# Redesigning a minibinder against a viral methyltransferase

The target was a methyltransferase from a viral metagenome.

Target sequence: MQFTIKCVKDFLAREGFVYTVRGYKMRDDEIFIRGLGKHQRIFVKEIQTKQDLDEFVTCSGFNNTENWWQTILRFCGNNQKWLYLVEKRG

Starting minibinder: QSLRELLSEKQYKAYVEIRNAMEKVLKEYGESDAGRIMESYIEGAVSDFSLEELDQMLDAIEAMLEEYGDFGLMVVDILEQIIGKRQ

Backbone model:
Amino acid sequence: MQFTIKCVKDFLAREGFVYTVRGYKMRDDEIFIRGLGKHQRIFVKEIQTKQDLDEFVTCSGFNNTENWWQTILRFCGNNQKWLYLVEKRG
Amino acid sequence: QSLRELLSEKQYKAYVEIRNAMEKVLKEYGESDAGRIMESYIEGAVSDFSLEELDQMLDAIEAMLEEYGDFGLMVVDILEQIIGKRQ
Repeated sequence: MQFTIKCVKDFLAREGFVYTVRGYKMRDDEIFIRGLGKHQRIFVKEIQTKQDLDEFVTCSGFNNTENWWQTILRFCGNNQKWLYLVEKRG
Repeated sequence: QSLRELLSEKQYKAYVEIRNAMEKVLKEYGESDAGRIMESYIEGAVSDFSLEELDQMLDAIEAMLEEYGDFGLMVVDILEQIIGKRQ
């Protein structure tokens, strides 16, 4: 089921910020998100374990840490995981 | 079912070139540098695309993210950046 990106985009659109994970390092930058405008991407921390997600999960668009972790594993596999804060600008 | 079915020939050719470049970049430089290197590469690979072509390409890759994992996410992230720069 492909609602993972939707739940993140919906949270971001509603709240103006979101925590999200990638399996690759990206620099802090001003970014564009289609339909939502300009945002800032800010590196927060490396994620080593599922428990590292616990303090961010309520602002991730996911219902719980387990669902978030399983989605991260599906997309990132065994890659190092980088957590970002994405905030609306303007 | 697959990106070949969702993309034009032009878009699919660019996608294959990007995928091949990403595989080399990840092997040589690793995940910590790949995003930076691939931003430049993807911008070049789609330099002659219209915003409409980029938008449709991004839609197709988003629809297939489960099959293309972290590579697909990187491409989506970078394509959105390119679209934003060109607006």

None of these binders was made or assayed, so all structures and binding effects are predictions.

## Step 1: E31->H, L58->W, L65->Y, L73->Y

Together, E31->H, L58->W, L65->Y and L73->Y were inferior to the starting design by the score. The binder's L58 had rested against target R34, and its L73 against target R22. Larger rings may have crowded these sites, but the variant had no reliable pose to inspect.

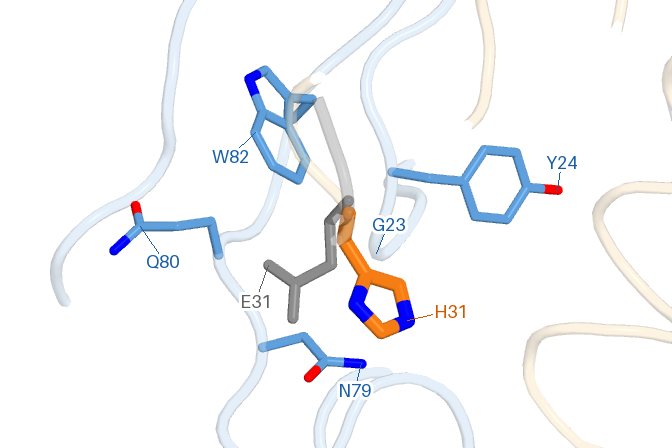
E31->H near target N79, Q80 and W82, with the old side chain gray, the new one orange and target residues blue. Dashes in these pictures mark polar contacts in a single prediction; some don't hold up in repeat predictions, and the text doesn't count them.

## Step 2: E80->S

E80->S was superior by the score and became the parent sequence. On the binder's fourth helix, glutamate had hydrogen-bonded to the backbone of target R34. Serine instead bonded to the backbone of target M1 and lay against Q2. Binder D77 also gained a backbone bond to target M1, suggesting that a small side chain accommodated the target's N-terminus.

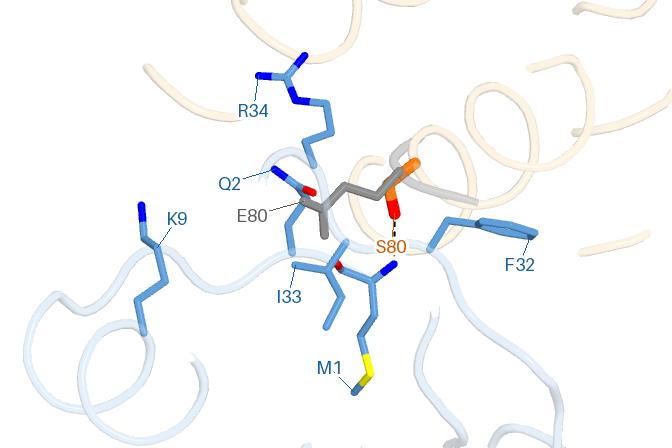
E80->S with target M1, Q2 and R34.

## Step 3: E31->P, D70->N

By the score, E31->P with D70->N was far superior, and both were carried forward. Proline touched target Q80, where glutamate had made a hydrogen bond. Asparagine kept a backbone bond to target F75 and added a bond to the backbone of G23. An amide can donate hydrogen bonds where aspartate cannot, which may have helped, although neither substitution was tried alone.

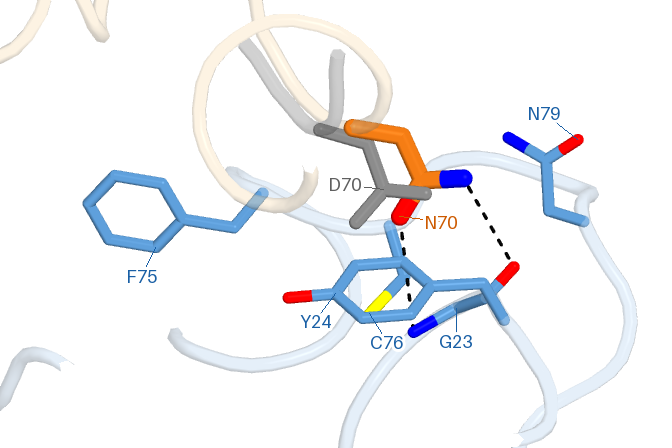
D70->N with target G23, F75 and C76.

## Step 4: S32->T, E66->S, S80->N

Combining S32->T, E66->S and S80->N was far inferior by the score. Binder position 66 lost its salt bridge to target R74, position 80 lost its hydrogen bond to target M1, and position 32 remained peripheral. Asparagine perhaps fitted the N-terminus less neatly than serine.

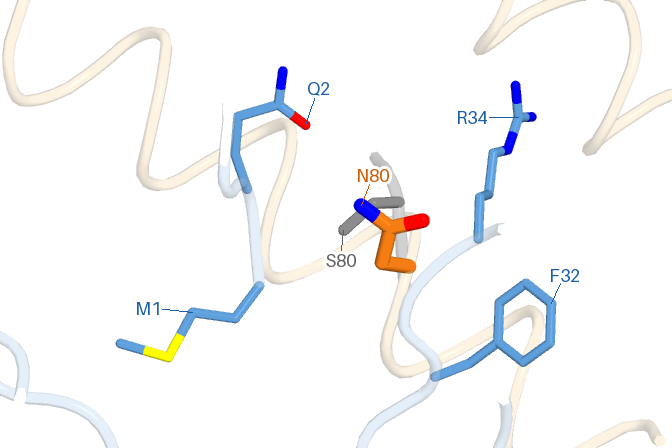
S80->N with target M1, Q2, F32 and R34.

## Step 5: P31->F, E62->D, L73->M, K85->G

P31->F, E62->D, L73->M and K85->G gave a far inferior score. In the parent sequence, E62 hydrogen-bonded to target Q2, L73 leaned on target R22, and K85 on target F32. Shortening the acid or putting glycine in a helix could have hurt, but the variant could not be placed reliably.

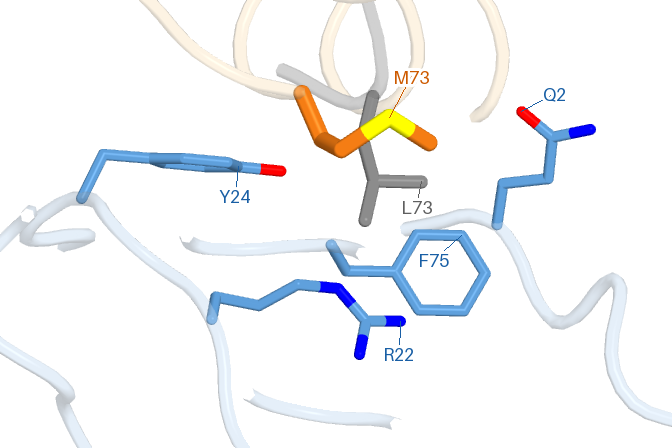
L73->M with target R22 and Y24.

## Step 6: P31->R, E39->H, D77->I, G84->I

The set P31->R, E39->H, D77->I and G84->I was far inferior by the score, with no dependable pose. Binder D77 had formed a salt bridge with target R22 and hydrogen bonds with Y24 and the Q2 backbone. Isoleucine's side chain can do none of this, making it a plausible culprit.

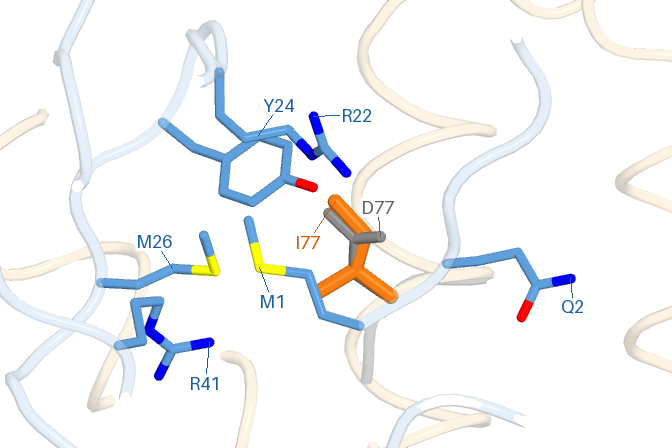
D77->I laid onto the parent's pose, with target Q2, R22 and Y24.

## Step 7: M74->I

M74->I alone was inferior by the score. Both side chains sat against target Y24 from the binder's fourth helix, so the contacts did not explain the drop.

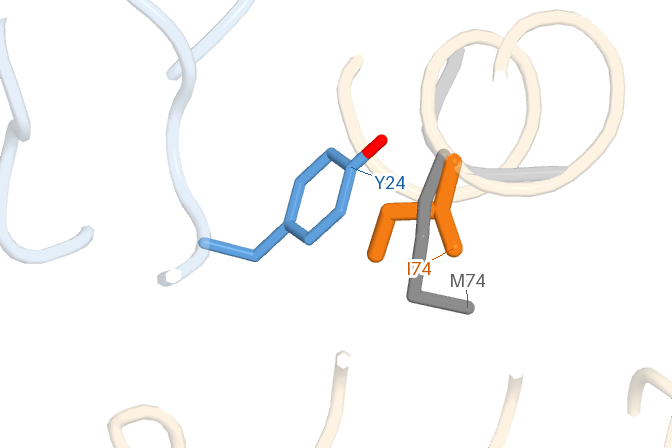
M74->I beside target Y24.

## Step 8: M74->I, V76->L

Pairing M74->I with V76->L proved far inferior by the score. The positions still touched target Y24 and Q2, respectively, but binder L73 lost its backbone bond to target Y24. The drop exceeded that for M74->I alone, suggesting that the larger leucine disturbed the helix's fit.

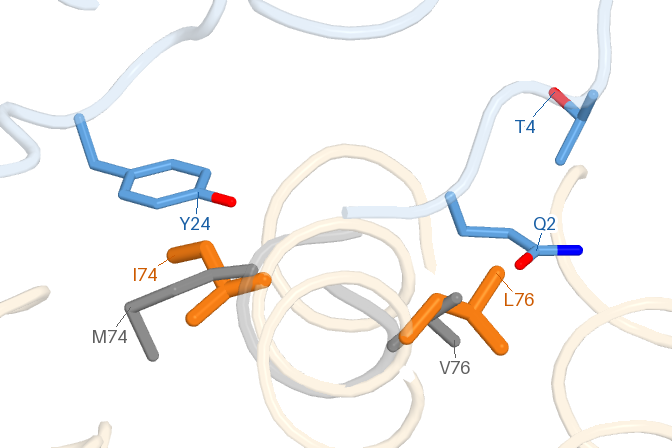
V76->L and M74->I with target Q2, T4 and Y24.

## Step 9: P31->A, E39->S, D77->G

With P31->A, E39->S and D77->G, the design was far inferior by the score and its pose uncertain. Serine removed a negative charge near target D29, but glycine removed the carboxylate that engaged target R22 and Y24. That loss, and glycine's tendency to loosen helices, may have outweighed any relief.

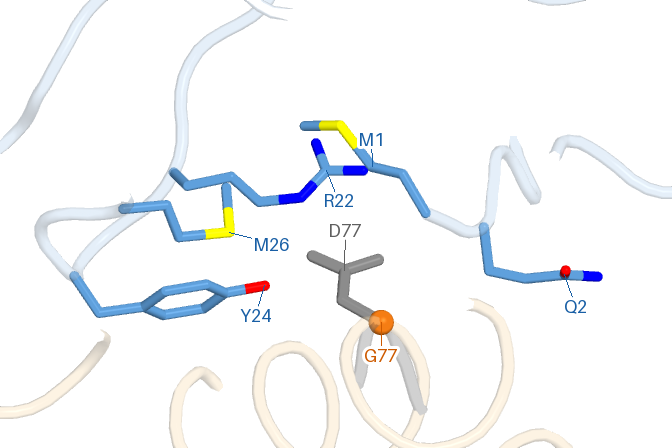
D77->G laid onto the parent's pose, with target R22 and Y24.

## Step 10: D55->Y, E62->F, D77->Q

D55->Y, E62->F and D77->Q were together far inferior by the score. The binder's acids had engaged target R34, Q2 and R22, respectively. Neutral replacements cannot form salt bridges with either arginine, a likely cost, though no trustworthy pose emerged.

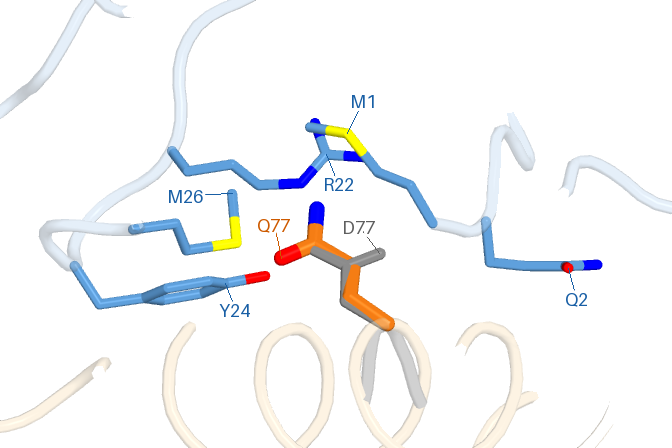
D77->Q laid onto the parent's pose, with target Q2, R22 and Y24.

## Step 11: Q81->L

By the score, Q81->L was inferior. Leucine preserved the fourth helix's contact with target I31 but lost glutamine's hydrogen bond to the backbone of target F32. This site appeared to reward a polar group.

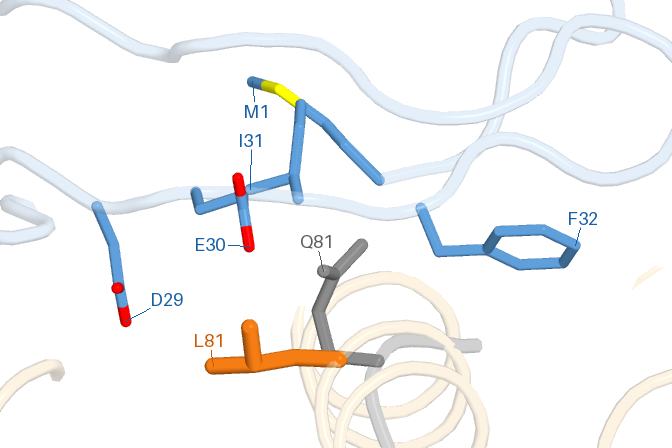
Q81->L with target I31 and F32.

## Step 12: R36->I, E43->D, G44->K, G69->K

R36->I, E43->D, G44->K and G69->K were superior by the score, and all entered the parent sequence. On the binder's second helix, R36 had only grazed target K25, whereas isoleucine settled against K25, M26 and R27. Replacing a positive charge with a hydrophobic group plausibly suited this basic stretch. Binder positions 43 and 44 made no lasting contact and 69 very little, but their contributions were not separated. Elsewhere, binder Q81 switched its hydrogen bond to target R41.

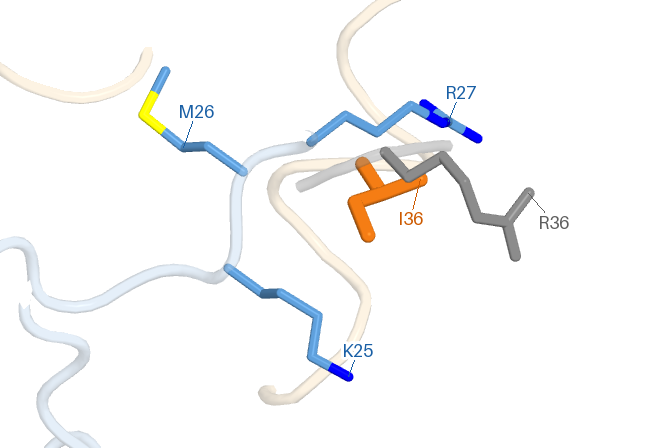
R36->I with target K25, M26 and R27.

## Step 13: D77->N, Q81->N

The pair D77->N and Q81->N was far inferior by the score. Binder N77 retained hydrogen bonds to target Q2 and Y24 but lost the R22 salt bridge. Binder N81 left target R41 for the backbones of M1 and F32. Hydrogen bonds apparently could not make up for disengaging these arginines.

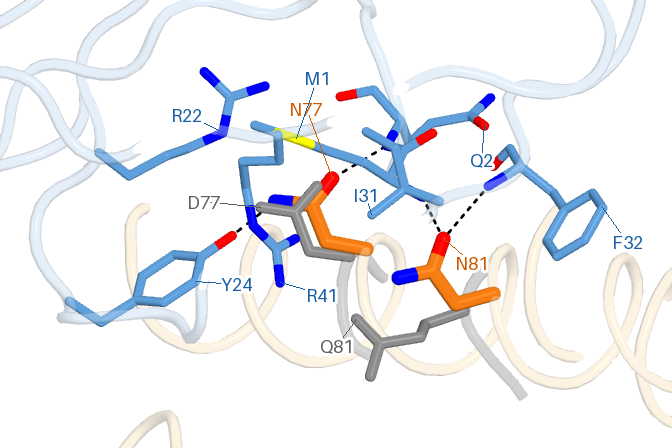
D77->N and Q81->N with target R22, Y24, F32 and R41.

## Step 14: D59->T, Q87->F

D59->T plus Q87->F came out inferior by the score. On the binder's third helix, threonine reduced a salt bridge with target R34 to a hydrogen bond. The terminal phenylalanine merely brushed target K38, probably offering little in return.

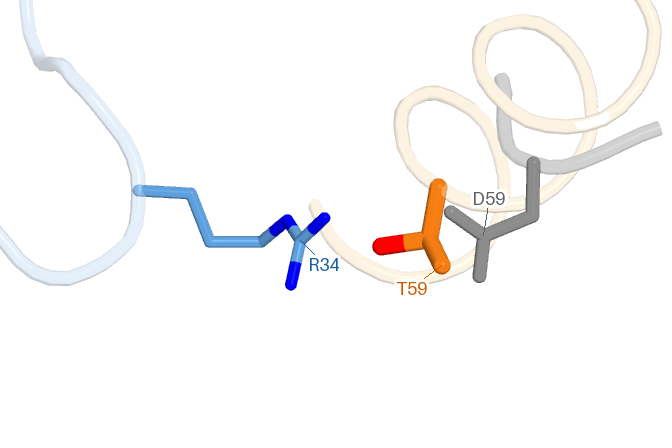
D59->T beside target R34.

## Step 15: E66->Y, K69->E, S80->W, Q81->V

The score rated E66->Y, K69->E, S80->W and Q81->V inferior as a group. The pose shifted, and binder E69 took over the salt bridge to target R74. Tryptophan lay across target I31, F32 and I33, but binder positions 80 and 81 lost their hydrogen bonds to target M1 and R41. The added hydrophobic contact seemingly did not compensate.

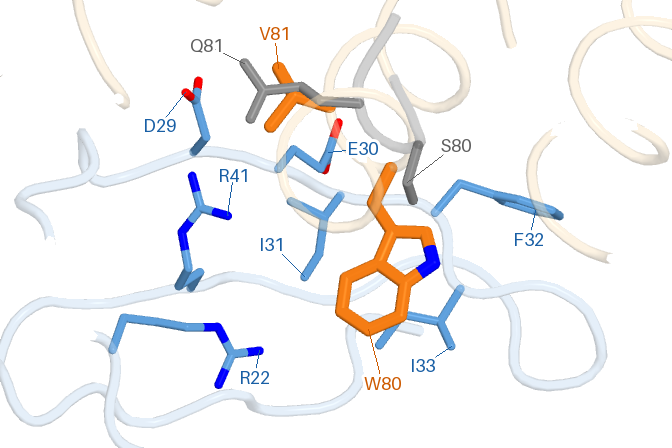
S80->W and Q81->V with target D29, I31, F32 and I33.

## Step 16: E66->F, V76->L

E66->F with V76->L was inferior by the score. Phenylalanine traded the salt bridge for packing against target R74 and F75. Leucine still met target Q2, but binder E62 no longer nestled against that residue, hinting at crowding.

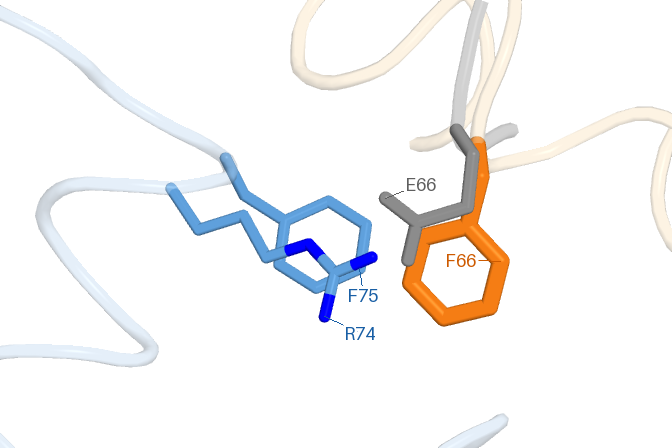
E66->F with target R74 and F75.

## Step 17: E66->L

E66->L was about level by the score and was not kept. Leucine gave up the salt bridge to target R74 and rested on F75, as binder K69 now did too. The bridge therefore seemed replaceable by nonpolar contact.

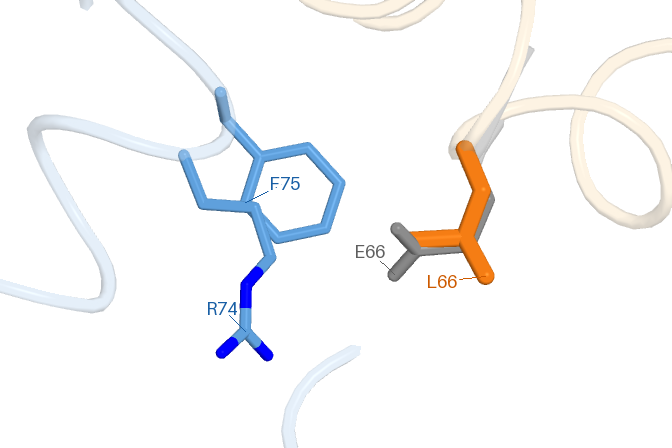
E66->L with target R74 and F75.

## Step 18: E39->K, E66->R, D77->E

E39->K, E66->R and D77->E left the design far inferior by the score, without a credible pose. Binder E39 and E66 had paired with target R27 and R74, so reversing their charges probably brought repulsion. Glutamate kept the charge at binder position 77 but may have been too long.

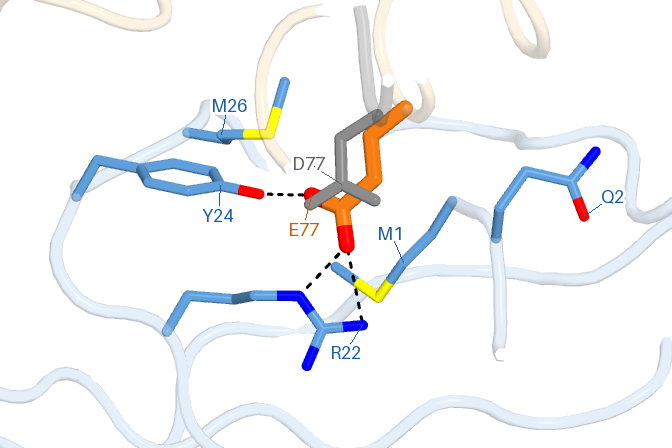
D77->E with target Q2, R22 and Y24.

## Step 19: D33->E, M74->I, Q81->D

D33->E, M74->I and Q81->D were superior by the score and were all retained. Binder E33 kept the salt bridge to target K25 and added packing against it. Binder D81 formed a salt bridge with target R41 and a hydrogen bond to the M1 backbone. Isoleucine stayed against target Y24. Since M74->I alone had hurt an earlier parent, the acids were the likelier source of the gain.

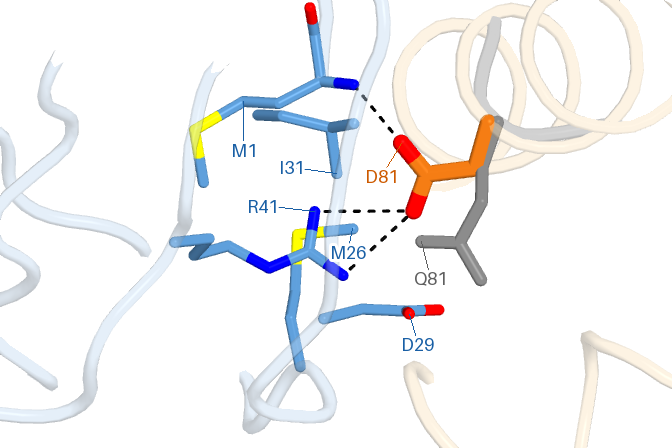
Q81->D with target M1 and R41.

## What this target wants from a binder

The best design came from step 19 and was far superior to the start by the score, with a confidently predicted interface.

Final sequence: QSLRELLSEKQYKAYVEIRNAMEKVLKEYGPSEAGIIMESYIDKAVSDFSLEELDQMLDAIEAMLEEYKNFGLIVVDILSDIIGKRQ

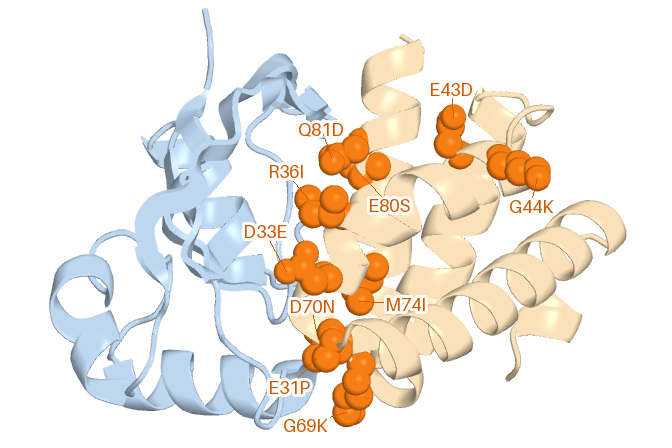
The final complex, with the target pale blue, the binder pale orange and side chains that differ from the start as orange spheres.

The predictions favored an interface centered on the binder's fourth helix, with aspartate at 77 engaging target R22, Y24 and Q2. Around it, they favored a small serine at 80 against target M1, an acid at 81 facing target R41, asparagine at 70 beside target Y24 and F75, and hydrophobic residues at 73 and 74 against target R22 and Y24.

On the other helices, the favored design matched acids to the target's basic residues: binder E33 to K25, binder E39 to R27, and binder D55 and D59 to R34. Binder E62 hydrogen-bonded to target Q2, while the binder's nonpolar P31 and I36 rested on target N79 and the K25 to R27 stretch, respectively. Binder position 66 accepted glutamate or leucine.

The predictions argued against hydrophobic residues at binder position 81. They also disfavored replacing D77, enlarging V76 or S80, and reversing the binder's interface acids, although those lessons came only from combined substitutions.